Mutating a minibinder against a RES domain-containing protein

The target is a RES domain-containing protein from Cytophagales, or possibly one domain of it.

Target sequence: MRYFRLYEAIEGRNGLGYSLGPARWNQFGTPIIYACSATALNFLELLSIKGPVVTQSKWKLSVLEISGEIPELDPDFLPTDWKNRPYPRSTQEFGTTWAKGMVSPVLKIPSIRIPKNSYPSEHNLLINPLHKEFTDKVRLMEELDVTFEVNS

Starting binder: MSELLDLSIDPDKITLEEFVEHYRKYLKDEGFGEIAEHTQSEQQLRGFKKEFVDYLKEKKKQQ

This is the structural model for those sequences.
């Protein structure tokens, strides 16, 4: 199944690169790669987080192939505050525990950018780059140079 | 908070080698040690050091 990841085209970065966080689903020090089931959702995510300054950067879109079955977060277990900014401890602890516990190499999660009834048809993906199955599960297929087209 | 974020560390003086030693000890303590060492280039580790330093400075300001 194909997934999409936008990243800023800064020297030294690559399509499977990751940061130490923190972010919505990880505490600082626990790496998680974030990807989307659709390219449009990925653009919406970054535009929503960073705003129009995204047009001042060069971006790459990574196309990832995820093999095998992909487990899903049950939306009934979403914390009531999961959409908050600053990012809530509830979702950060969940993703951190999931990663440190080596539960799975990947996990489907809802996106706050789209209606809940679109999940799981449209979703975000958490990827644990430190999982022993990561290199077997996740493949970088291609990268495209892209820009945000805002005010066009 | 994790053991990675150690407020006794001087973010202006830590070298790359000292950061990598600290980070790899943290990952080993968390159960990621062997896999993490094989999956990280020097370039990624330099990026992680910058993230660590920036985050540590921010947390020291909130003290």

All structures and binding outcomes here are computed predictions, with no laboratory measurement behind them.

Trial 1, E51D+Y55H, performs on a par with the starting design in silico. Like the glutamate it replaces, D51 in the binder's second helix lies against target S19 and hydrogen-bonds to the backbone of target L20. H55 keeps the tyrosine's contact with target F28 but loses target P22. Other contacts come and go with no net benefit, and the starting design remains the current lead.

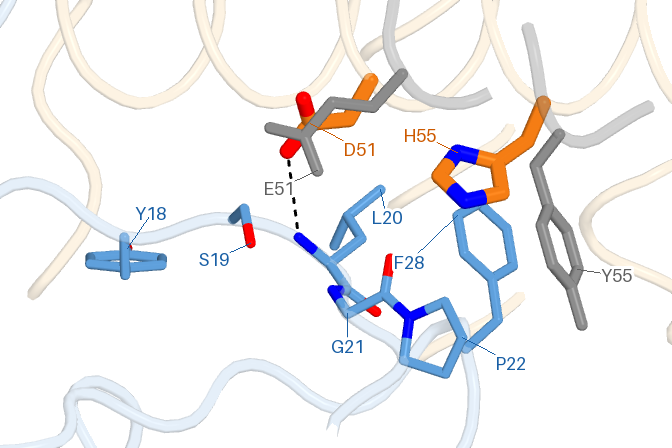
E51D+Y55H near target S19, L20, P22 and F28, with old side chains in gray, new ones in orange and target residues in blue. The close-ups each come from a single predicted structure, whose polar contacts are dashed; the text goes by what most predictions agree on, which may be fewer bonds.

Trial 2, L5Y, matches the current lead. The binder's loop leucine only grazes target F28, whereas the tyrosine rests against it, and binder L4 gains contact with target G29. F28 already meets binder L4, F52 and Y55, so another partner may add little. The mutation is not kept.

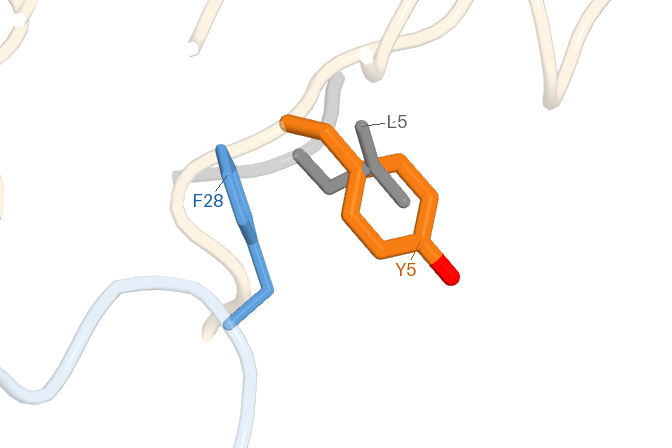
L5Y beside target F28.

In trial 3, Q43N makes no appreciable difference and is set aside. Shortening this second-helix amide nearly removes its contact with target G12, which suggests that the contact contributes little.

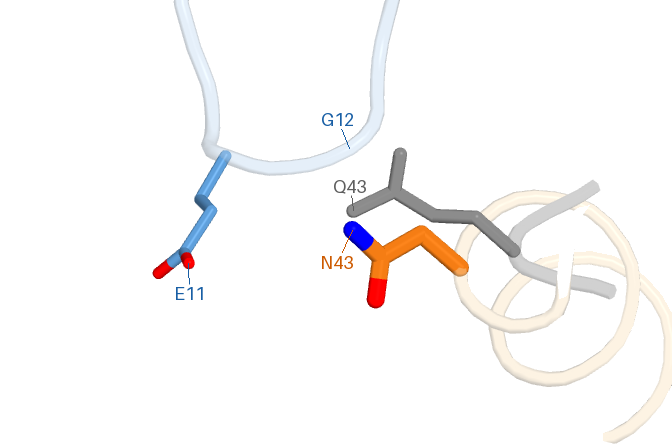
Q43N with target E11 and G12.

Trial 4, F48W+F52V, underperforms the current lead. In the lead's second helix, F48 lies against target Y18 and L20, and F52 against target F28. The variant cannot be placed reliably on the target, so its contacts are unknown. Tryptophan may crowd one site, or valine may underfill the other, but the trial does not separate these effects.

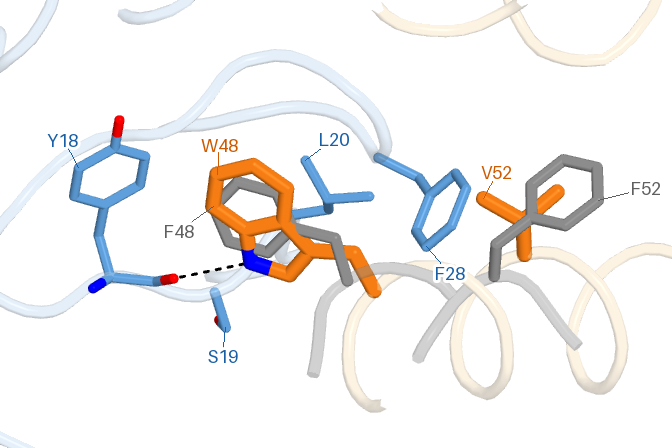
F48W+F52V with target Y18, S19, L20 and F28.

With E51Y, trial 5 underperforms by a wide margin. No dependable binding geometry emerges. Glutamate and aspartate can both accept a hydrogen bond from the backbone of target L20, and a bulky aromatic ring is probably a poor substitute for their carboxylate at this spot.

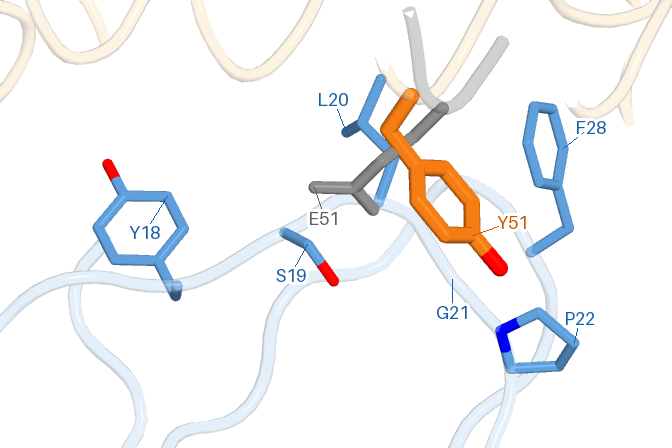
E51Y with target Y18 through P22 and F28.

Trial 6, T39E, comes out level with the current lead and is not adopted. The loop threonine only brushes target Y18 and L130, and the glutamate finds no lasting partner. Binder Y26 also loses its hydrogen bond to the backbone of target G29, apparently at little cost.

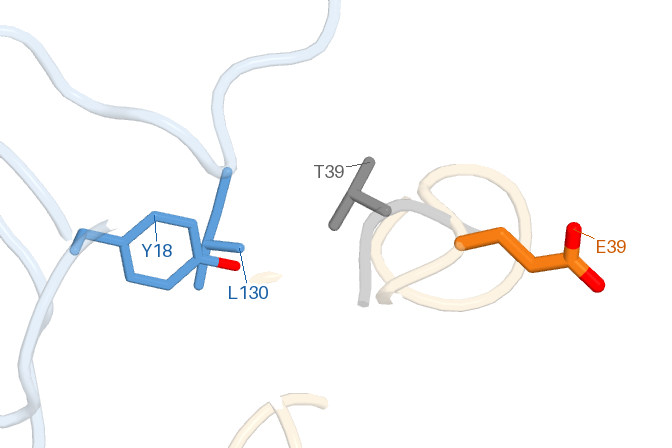
T39E with target Y18 and L130.

Trial 7 combines S2W+L4R and strongly underperforms in silico. In the lead's N-terminal loop, S2 scarcely reaches target F28, while L4 sits against its ring. The variant's placement is uncertain. Exchanging a nonpolar contact for a charged side chain is a plausible cause, although the tryptophan may share the responsibility.

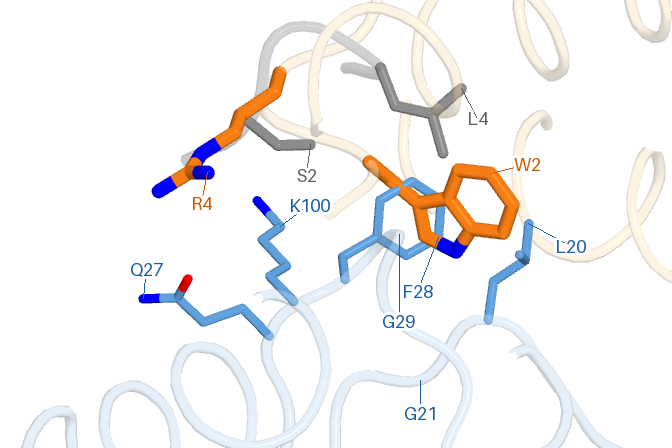
S2W+L4R laid onto the earlier design's pose, with target residues including Q27, F28, G29 and K100.

In trial 8, F32S underperforms the current lead. F32, in the loop after the binder's first helix, nestles among target K100, M102 and L130, whose side chains all offer nonpolar surface. The serine variant yields no trustworthy model of the complex, but a small polar residue would be expected to leave this patch largely uncovered.

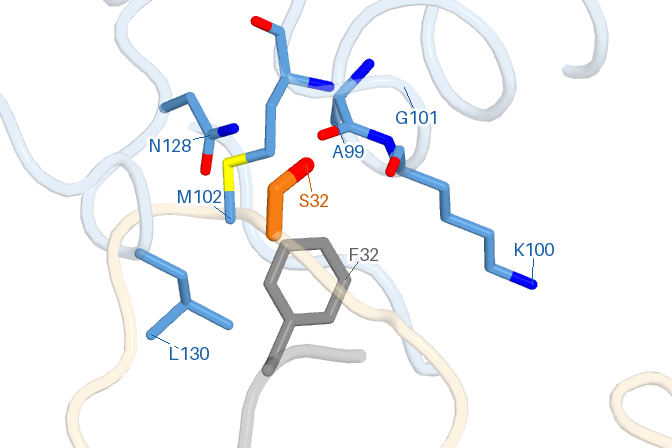
F32S laid onto the earlier design's pose, with target A99 through M102, N128 and L130.

Trial 9, Q44A+E51L, underperforms as well. Binder Q44 has only a glancing contact with target Y18, whereas binder E51 bonds to the backbone of target L20, which a leucine side chain cannot do. That loss would agree with the tyrosine result, but with paired mutations and no reliable placement, the cause stays open.

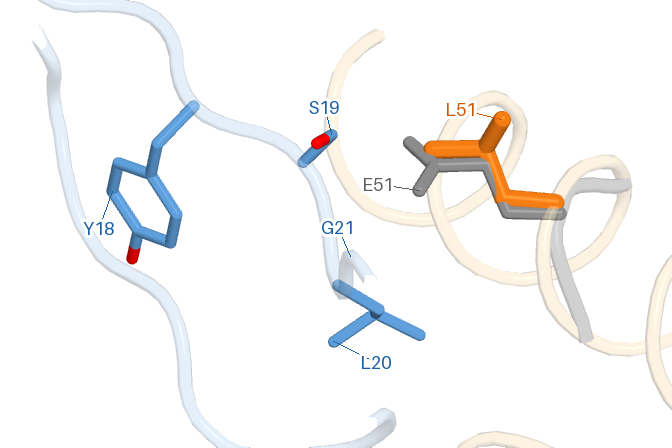
E51L laid onto the earlier design's pose, with target Y18, S19, L20 and G21.

L4S, in trial 10, underperforms the current lead. It removes the leucine that lies against target F28, and the variant settles into no convincing position. Since nothing else is mutated, the result suggests that this loop position needs a sizeable hydrophobic side chain.

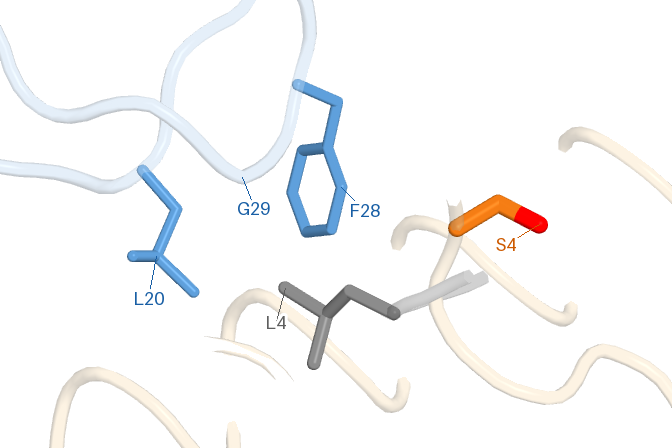
L4S with target L20, F28 and G29.

Trial 11 makes F52I and underperforms heavily. Binder F52 contacts target F28, and the isoleucine variant has no well-defined bound arrangement. Isoleucine is also hydrophobic, so the reach or flat face of the ring probably matters. Like the valine in trial 4, it is also branched at the beta carbon, which can restrict packing in a helix.

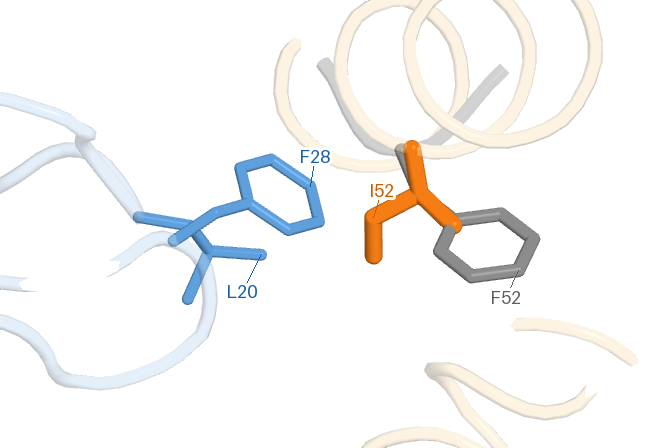
F52I with target L20 and F28.

In trial 12, I35N outperforms the starting design in silico and becomes the current lead. The loop isoleucine rests on target L130 and K132, yet the asparagine makes no persistent contact with the target. The contacts therefore do not explain the gain. Asparagine may simply suit the loop's shape or its exposure to water.

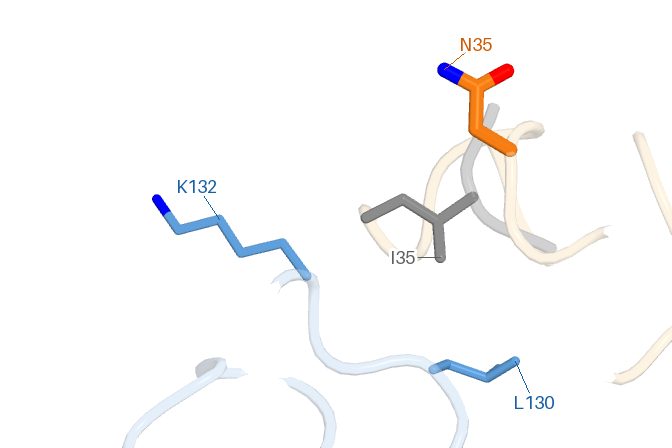
I35N with target L130 and K132.

Trial 13 adds E30N, which outperforms the current lead and is carried forward with I35N. In the binder's first helix, E30 forms a salt bridge with target K100. N30 stays against that lysine and makes a hydrogen bond instead. Meanwhile binder L4 gains target G29, and binder L5 loses target F28. Surface salt bridges often yield little once the cost of removing water from their charges is paid, which may be why a short neutral amide does better.

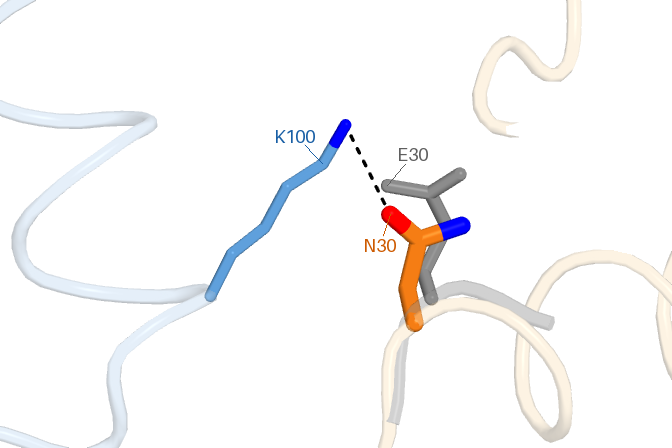
E30N beside target K100.

Trial 14, Y55E, underperforms the current lead. The glutamate still reaches target F28 but gives up target P22, and binder F52 also parts from F28. New contacts with target S19 and F28 from other binder residues do not compensate. The histidine variant in trial 1 bore those same losses without harm, so the trouble may lie in replacing a ring with a negative charge beside F28.

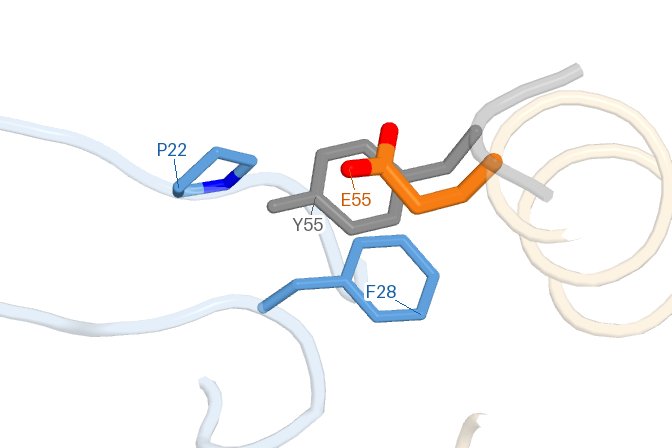
Y55E with target P22 and F28.

In trial 15, R46K underperforms by a large margin. Neither arginine nor lysine at this second-helix position holds a stable contact with the target. Elsewhere, binder F48 gains target S19 and binder L4 loses target G29. These small shifts do not account for so large an effect from a mutation that preserves charge.

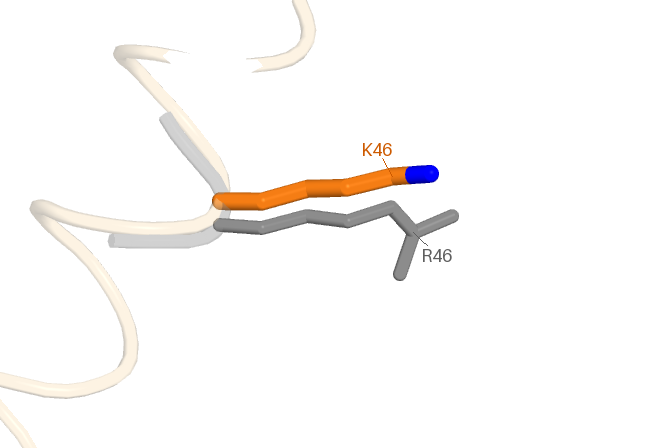
R46K, with no target residue near enough to be drawn.

F32M, in trial 16, ties with the current lead and is not retained. Methionine keeps the phenylalanine's contacts with target M102 and L130 while losing target A99 and K100. Binder N35 now bonds to the backbone of target L130 and touches target K132. Set beside the serine result, this suggests that a long nonpolar side chain can stand in for the ring.

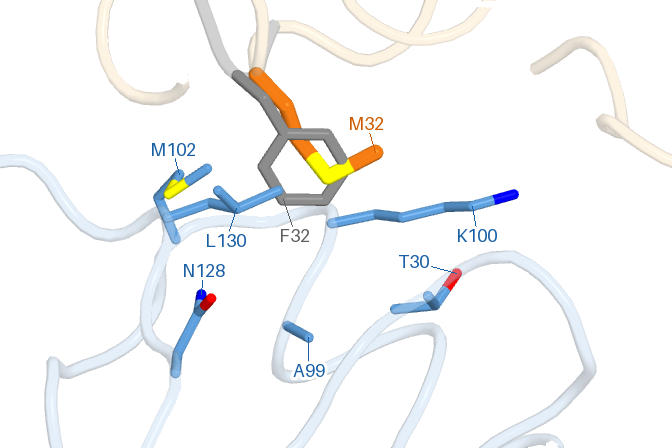
F32M with target residues including A99, K100, M102 and L130.

Trial 17 tests L4R alone, and it greatly underperforms the current lead. The leucine lies against target F28 and G29, whereas the arginine leaves both and merely skims target K100. Binder Y55 loses target P22, although binder E51 gains a hydrogen bond to the backbone of target G21. Together with L4S, this points to a need for nonpolar packing on F28.

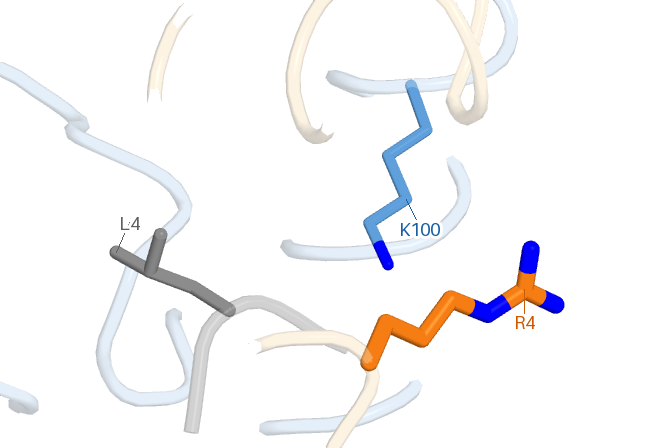
L4R near target K100, with the old binder laid onto the new pose.

Trial 18, G31Y+E51D, outperforms the current lead in silico, and both mutations join E30N and I35N. The loop glycine hardly meets target M102, but Y31 spreads across target A99, K100, M102 and L130. Its neighbor F32 gains a backbone-to-backbone hydrogen bond with target K100 and contact with target G101. Binder Y26 moves its hydrogen bond from target G29 to K100, and binder L4 also leaves G29. D51 preserves the bond to the backbone of target L20. Because E51D brought no gain alongside Y55H, the tyrosine's added packing is the likelier cause, though neither mutation is tested alone.

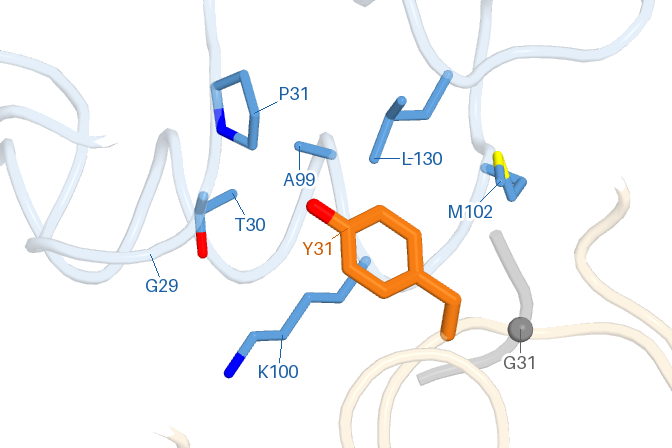
G31Y with target residues including A99, K100, M102 and L130.

In trial 19, Y23M+F32L underperforms severely, and the current lead stands. Position 23 in the first helix has only marginal contact with the target, at L20, P31 and L130 as tyrosine and at L20 alone as methionine. L32 keeps the backbone bond to target K100 and the contact with target G101, but loses target M102, which both phenylalanine and methionine reach. That loss may matter, or Y23 may support the binder's own fold; the pair leaves this unresolved.

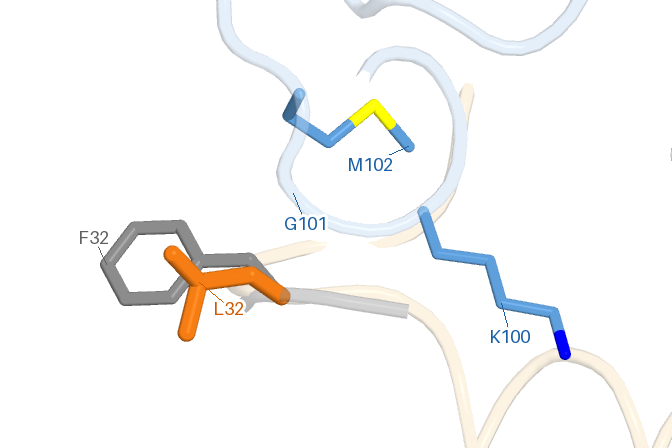
F32L with target K100, G101 and M102.

The best design overall is that of trial 18, carrying E30N+G31Y+I35N+E51D. It far outperforms the starting design in silico, and its interface is predicted with confidence.

Final binder: MSELLDLSIDPDKITLEEFVEHYRKYLKDNYFGENAEHTQSEQQLRGFKKDFVDYLKEKKKQQ

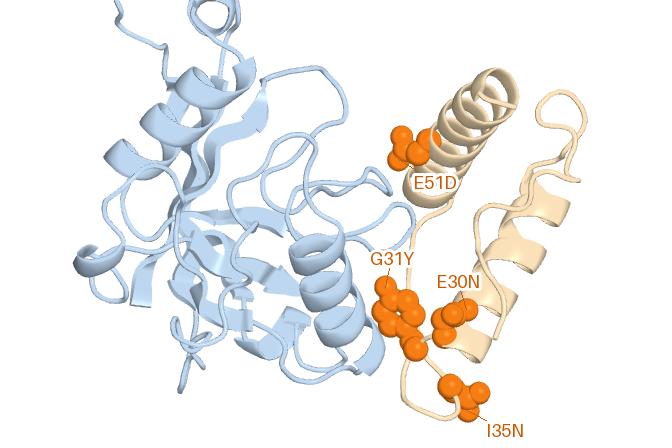
The whole final complex, with the target in pale blue, the binder in pale orange and side chains that differ from the start as orange spheres.

The predictions favor a binder that surrounds target F28 with a hydrophobic leucine at position 4, a phenylalanine at 52 and a ring at 55. Along target Y18 to L20, they favor keeping binder F48 for packing and an aspartate or glutamate at 51 to bond with the backbone. At the patch formed by target A99 to M102 and L130, the preferred binder offers tyrosine at 31 and phenylalanine at 32, where methionine is tolerated at least before Y31 is present. Asparagine is preferred both at binder position 30, beside target K100, and at loop position 35.

The predictions disfavor serine or arginine at binder position 4, serine at 32, tyrosine at 51, a beta-branched residue at 52 and glutamate at 55. Methionine at 23, tryptophan at 48 and leucine at 32 or 51 are suspect only from paired mutations. They also favor leaving binder R46 in place, although its contacts do not show why.